# Side-chain edits at the interface of a nanobody with the Obg domain

The starting design is a 124-residue nanobody (VHH) that sits against the glycine-rich loops and an adjoining strand of its target, the Obg domain of the GTPase Obg from Rhodospirillum rubrum.

Target sequence: MKFLDQAKIFVKSGDGGNGCVAFRREKNIEFGGPDGGHGGRGADVIVEAVPNLNTLIDFRYQQHFKAARGRDGSGDNRTGKSGEATIIKVPVGTQIFEDDRKTLIADLSRPGQRVRLAKGGDGGFGNAHYKSSTNQAPRRADPGWPGQEIWVWLRLKLI

Starting nanobody: EVQLVESGGGLVQPGGSLRLSCAASGRTSGIESMGWYRQAPGKGRELVAGIYTLGGSTGYADSVKGRFTISRDNAKNTLYLQMNSLRPEDTAVYYCAFLSRLDPDDPYDYYVYWGQGTLVTVSS

All structures and binding effects described here are predicted by computation, and none is measured. Residues are numbered sequentially along each chain, without an antibody numbering scheme.

The binder's framework and CDR3 gather around target Pro143, Trp145 and Pro146. CDR2 runs beside target Gln148 and Glu149, while CDR3 also reaches the target loops bearing His38, Asp122 and Phe125. Each round edits the parent sequence, meaning the best binder so far, and is compared with it.

## CDR3 and the surroundings of target Trp145

Round 1 puts glutamine in place of Ser33, isoleucine in place of Tyr108 and phenylalanine in place of Tyr110. Ser33, in CDR1, grazes target Trp145. In CDR3, Tyr108 lies against target His38, Thr79, Gly123 and Phe125 and hydrogen-bonds to the Gly39 backbone, while Tyr110 meets target Asp122 and Phe125 and hydrogen-bonds to the Gly123 backbone. Computed binding goes down sharply, and the variant cannot be placed reliably. Losing both tyrosine hydroxyls is a plausible cause, although the edits cannot be separated.

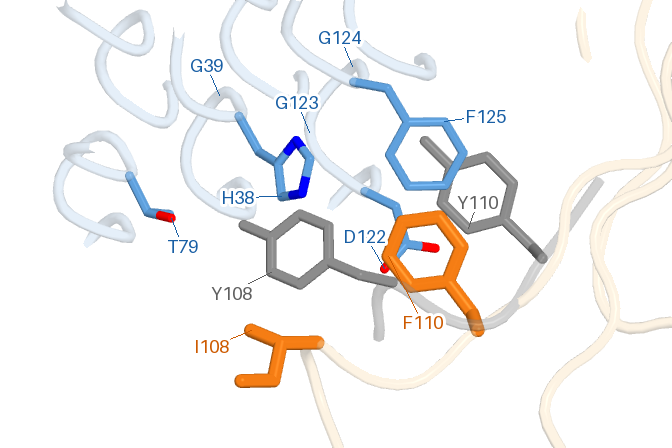
Isoleucine in place of Tyr108 and phenylalanine in place of Tyr110 are shown near target His38, Gly123 and Phe125, with old side chains gray, new ones orange and target residues blue. In every panel, a dashed line is a polar contact in that particular model; the text follows the consensus of the predictions, so the two can differ.

Round 2 tries phenylalanine in place of Ala97, which rests against target Trp145 at the base of CDR3. The modelled interaction gets much weaker, with no dependable bound arrangement. A space that suits a methyl group probably cannot hold a phenyl ring.

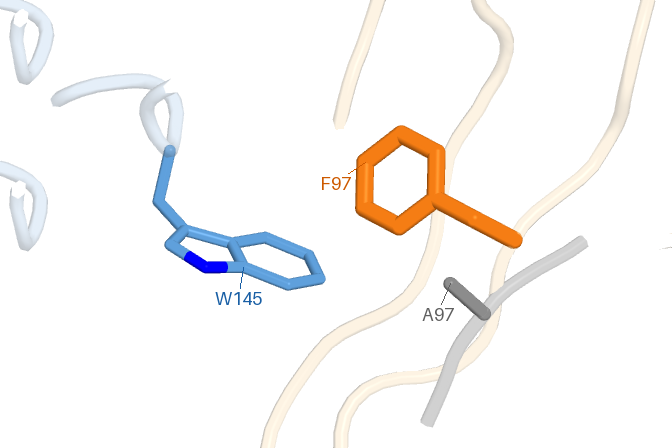
Phenylalanine in place of Ala97 is shown with target Trp145.

Round 3 combines lysine in place of Thr58, whose backbone hydrogen-bonds to that of target Glu149, with lysine in place of Leu99, which touches target Trp145. Computed binding is essentially unchanged, and the parent sequence stays. Lys58 keeps the CDR2 backbone bond, which needs no particular side chain. Lys99 still lies against target Trp145 and adds a salt bridge to Asp122, whose benefit may be offset by the cost of partly burying a charge.

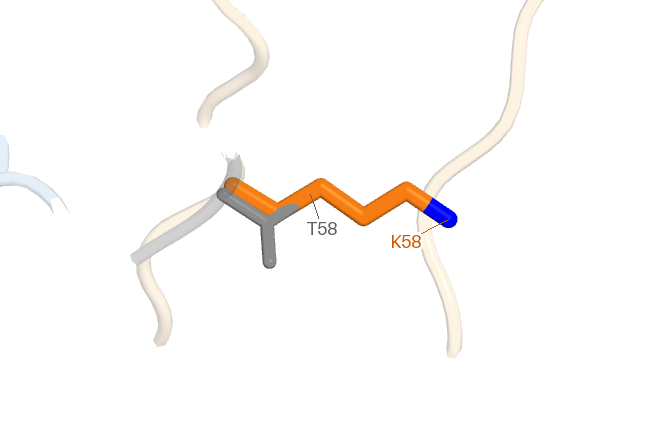
Lysine in place of Thr58 is shown with no target residue near enough to draw.

Round 4 pairs lysine in place of Thr58, the backbone partner of target Glu149, with histidine in place of Tyr108, which sits by target His38 and Phe125. The predicted effect is strongly negative. No trustworthy complex emerges, so contacts cannot show whether one edit or the combination is responsible.

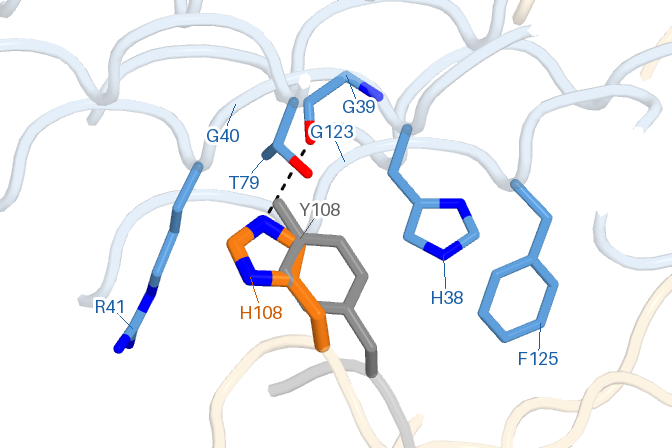
Histidine in place of Tyr108 is shown among target His38, Gly39, Thr79 and Phe125.

## CDR2, CDR1 and the segment around target Pro146

Round 5 introduces tryptophan in place of Tyr52, asparagine in place of Tyr108 and isoleucine in place of Tyr111. Tyr52, in CDR2, hydrogen-bonds to the backbone of target Pro146 and leans on Gln148. Binder Tyr108 occupies the site by target His38 and Phe125, and Tyr111 has no persistent contact. The modelled interface deteriorates greatly. Trp52 touches target Lys119 and Gln148 but lacks the hydrogen bond, and Asn108 only brushes target Phe125. Either loss could account for the result.

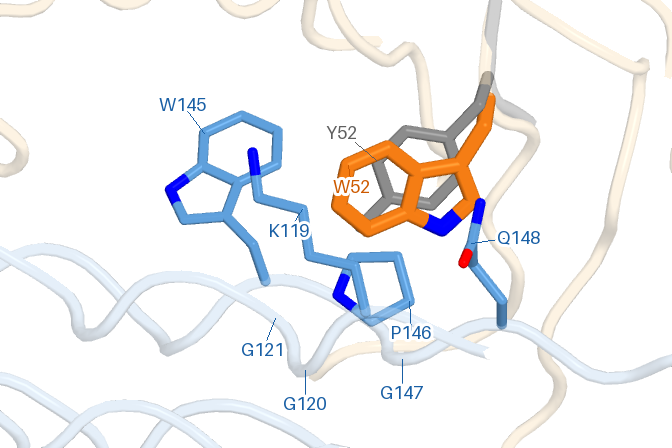
Tryptophan in place of Tyr52 is shown near target Lys119, Pro146 and Gln148.

Round 6 uses tryptophan in place of Tyr52, beside target Pro146 and Gln148, with proline in place of Leu99, beside target Trp145. Computed binding falls steeply, leaving the binder's position uncertain. Tryptophan lacks the tyrosine hydroxyl and proline may distort the start of CDR3, so both could contribute.

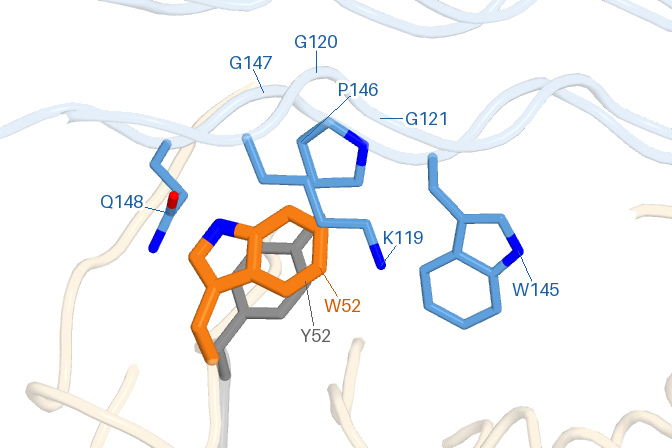
Tryptophan in place of Tyr52 is shown along target Trp145 to Gln148.

Round 7 sets proline in place of Gly55, a CDR2 residue without lasting target contact, and lysine in place of Thr58, opposite target Glu149. The modelled interaction gets weaker. Pro55 makes only glancing contact with target Gln148, and Lys58 retains the backbone bond. The contacts offer no clear explanation, though proline may restrict a turn that glycine accommodates easily.

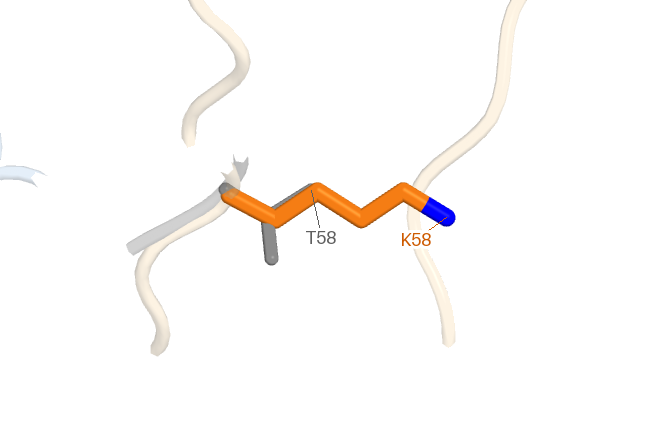
Lysine in place of Thr58 is shown alone, with no target residue within drawing range.

Round 8 brings glutamine in place of Glu32, arginine in place of Ser33 and arginine in place of Gly50. Glu32 lies near the similarly charged target Asp122, while Ser33 and Gly50 lightly touch target Trp145 and Pro146, respectively. The predicted effect is large and negative, and no reliable binding mode is found. The long arginines may crowd this part of the interface, outweighing any relief of charge repulsion.

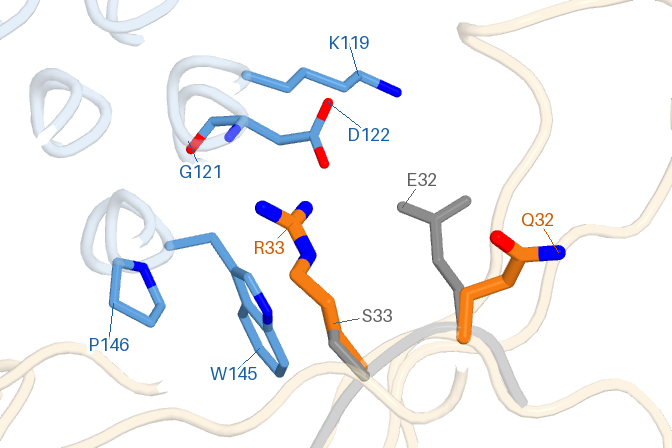
Glutamine in place of Glu32 and arginine in place of Ser33 are laid onto the earlier design's pose, near target Asp122, Trp145 and Pro146.

Round 9 tests asparagine in place of Tyr52, the hydrogen-bond partner of target Pro146, and isoleucine in place of Leu99, which contacts target Trp145. The modelled interface deteriorates severely, and its geometry becomes uncertain. Asparagine may be too short to stand in for tyrosine, or the branching of isoleucine may fit poorly against the target's indole ring.

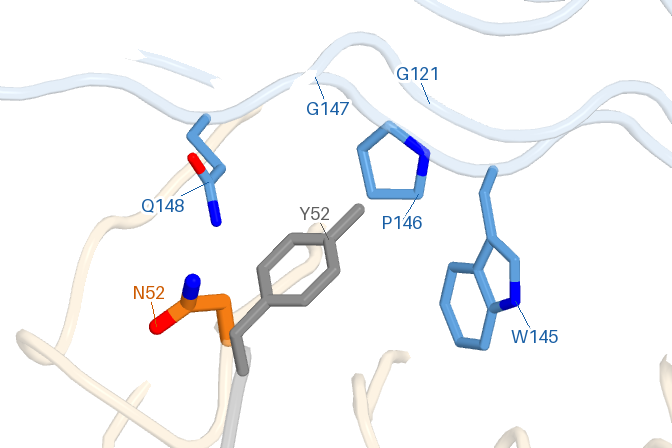
Asparagine in place of Tyr52 is shown near target Trp145, Pro146 and Gln148.

Round 10 joins valine in place of Ser33, at the edge of target Trp145, with histidine in place of Tyr108, which contacts target His38, Gly39, Thr79, Gly123 and Phe125. Computed binding goes up greatly, and both edits enter the parent sequence. Val33 now rests against target Trp145. His108 keeps the contacts with target His38 and Phe125 and the Gly39 hydrogen bond, but gives up Thr79 and Gly123. Elsewhere, binder Tyr52 gains packing against target Pro146, and binder Tyr110 gains a hydrogen bond to target Trp145. A small hydrophobic group filling space beside the indole is a plausible explanation, particularly as histidine accompanies a loss in round 4, but valine is not tested alone.

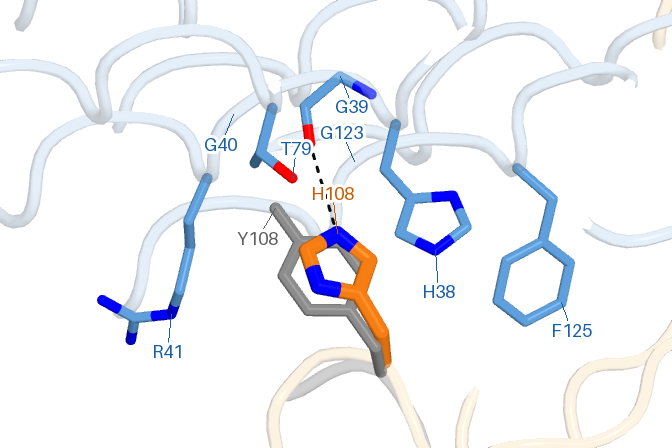
Histidine in place of Tyr108 is shown with target His38, Gly39, Gly123 and Phe125.

## CDR3 near target Asp122 and CDR2 along the target strand

Round 11 puts tyrosine in place of Arg101 and tyrosine in place of Pro107, both in CDR3. Arg101 forms a salt bridge with target Asp122, although it also lies near the positive Lys119, and Pro107 skims target Asp122. The modelled interaction gets far weaker, with no credible placement of the binder. Removal of the salt bridge, loss of the proline's hold on the loop shape, or both may be responsible.

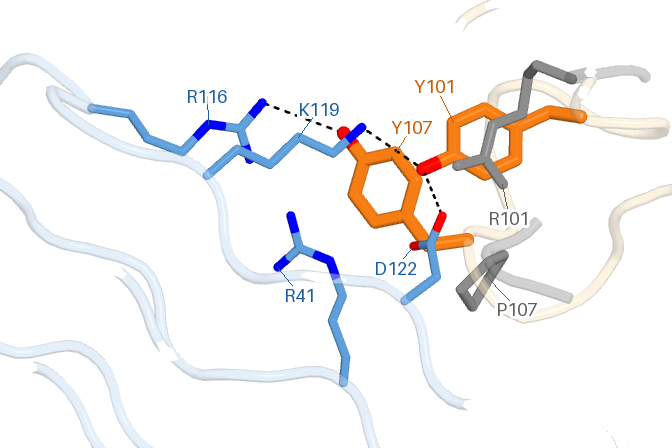
Tyrosines in place of Arg101 and Pro107 are shown near target Arg41, Lys119 and Asp122.

Round 12 has serine in place of Tyr52, which now lies against both target Pro146 and Gln148, and tyrosine in place of Pro107, next to target Asp122. The predicted effect is strongly negative, and new contacts cannot be assigned with confidence. Serine probably cannot reach the target backbone as tyrosine does, though the proline edit, shared with round 11, may also matter.

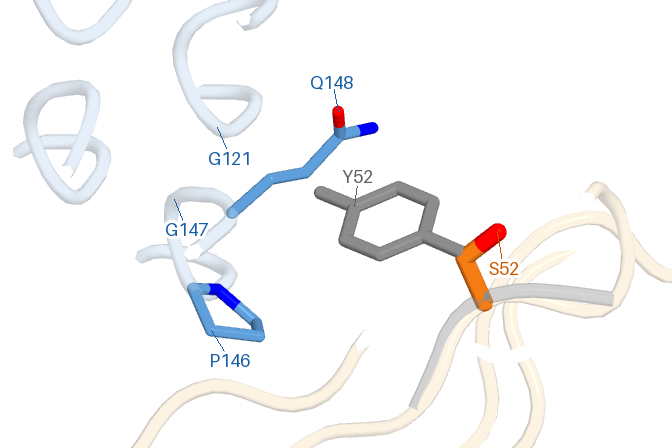
Serine in place of Tyr52 is laid onto the earlier design's pose, beside target Pro146 and Gln148.

Round 13 makes a single CDR2 edit, alanine in place of Gly59, which lightly contacts target Pro146, Gly147 and Glu149. Computed binding goes down by a wide margin. Ala59 has the same faint contacts, but hydrogen bonds disappear between binder Thr58 and target Glu149 and between binder Tyr110 and target Trp145. The added methyl group seems to shift the binder enough to disturb even CDR3.

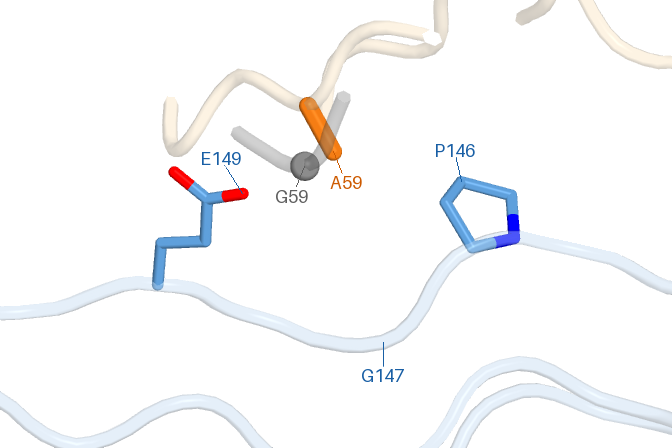
Alanine in place of Gly59 is shown with target Pro146, Gly147 and Glu149.

Round 14 combines lysine in place of Thr58, tyrosine in place of His108 and tyrosine in place of Asp109. Thr58 pairs with the backbone of target Glu149, His108 contacts target His38, Gly39 and Phe125, and Asp109 has no stable partner on the target. The modelled interface improves, and all three edits are carried forward. Lys58 preserves the backbone bond, the restored Tyr108 regains target Thr79 and Gly123, and Tyr109 makes no steady contact. Fuller packing by the larger ring at binder position 108 may help, as may the change in charge, but neither is isolated.

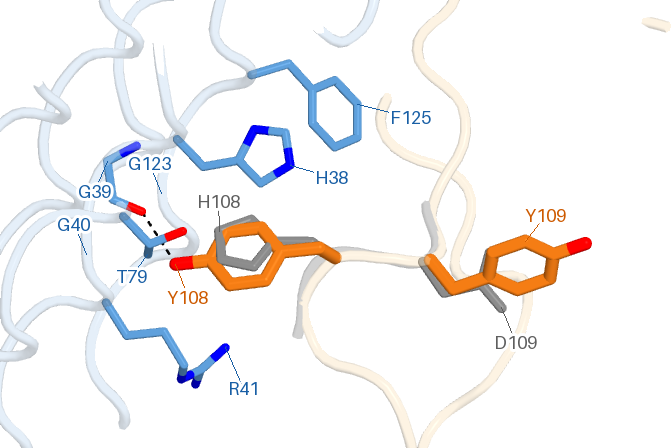
Tyrosines in place of His108 and Asp109 are shown with target His38, Thr79, Gly123 and Phe125.

Round 15 tries valine in place of Tyr108, which spans target His38, Thr79, Gly123 and Phe125 and bonds to Gly39. The modelled interaction becomes much weaker. Val108 only grazes target Phe125, and binder Leu99 loses a contact with target Asp122. Together with the earlier variants, this single edit suggests that the site favors a ring able both to pack and to reach the target backbone with a polar group.

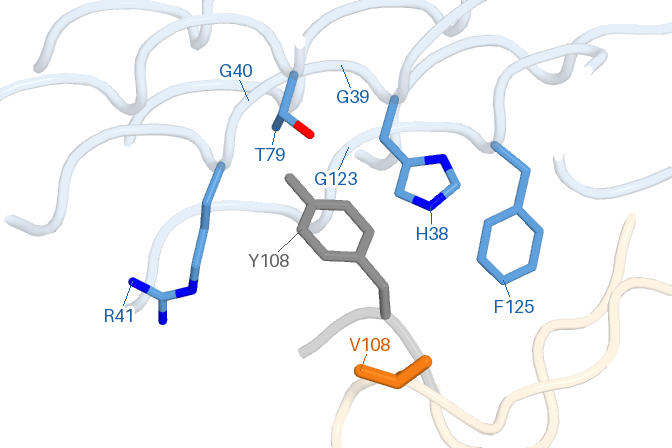
Valine in place of Tyr108 is shown near target His38, Gly39 and Phe125.

Round 16 introduces leucine in place of Ser57, a CDR2 residue that touches target Gln148. Computed binding goes up, and the edit is kept. Leu57 maintains that contact and extends to target Ile150, so the gain probably comes from added hydrophobic packing on the strand.

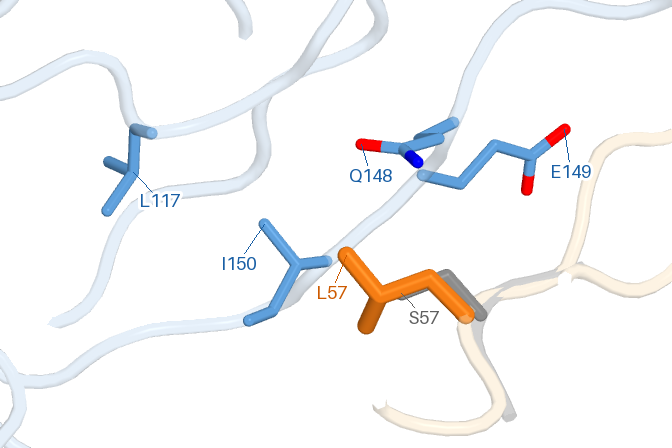
Leucine in place of Ser57 is shown with target Leu117, Gln148 and Ile150.

## The interface as a whole

The best design is that of round 16. It carries Val33, Leu57, Lys58 and Tyr109, with position 108 back to its original tyrosine. Its interface is modelled with confidence, and its predicted binding is far stronger than that of the starting design.

Best nanobody: EVQLVESGGGLVQPGGSLRLSCAASGRTSGIEVMGWYRQAPGKGRELVAGIYTLGGLKGYADSVKGRFTISRDNAKNTLYLQMNSLRPEDTAVYYCAFLSRLDPDDPYYYYVYWGQGTLVTVSS

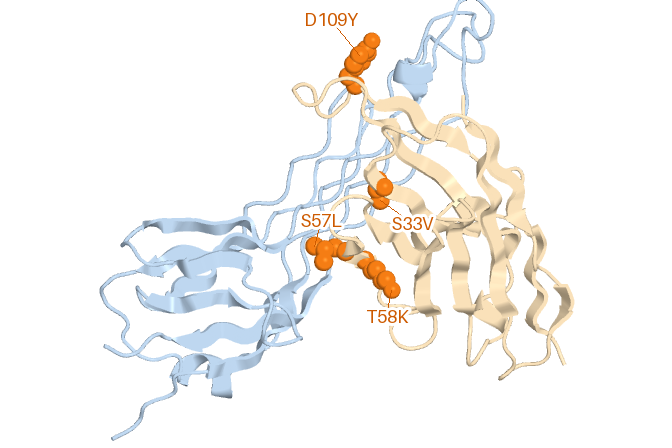
The whole final complex is shown with the target pale blue, the binder pale orange and side chains that differ from the start as orange spheres.

The predictions favor a close-fitting, largely hydrophobic surface around target Pro143, Trp145 and Pro146, supplied here by binder Val33, Tyr37, Leu47, Ala97, Leu99, Val112 and Trp114. Size appears to matter: valine at binder position 33 accompanies the largest predicted gain, whereas glutamine and arginine there occur only in much poorer variants, and phenylalanine at 97 is strongly disfavored.

Against the target's loops, the models favor aromatic side chains that also hydrogen-bond to backbone: binder Tyr52 to target Pro146, Tyr108 to target Gly39 and Tyr110 to target Gly123. The evidence is most direct at 108, where histidine can keep the bond but valine cannot. Binder Arg101 and Lys65 supply salt bridges to target Asp122 and Glu149, though neither is tested alone.

Along the target strand, the predictions favor leucine at binder position 57, backbone pairing through either threonine or lysine at 58, and glycine at 59. They argue against added bulk at 59 or 97, against small non-aromatic residues at 108 and, less directly, against replacing Tyr52 or introducing proline at 55 or 99.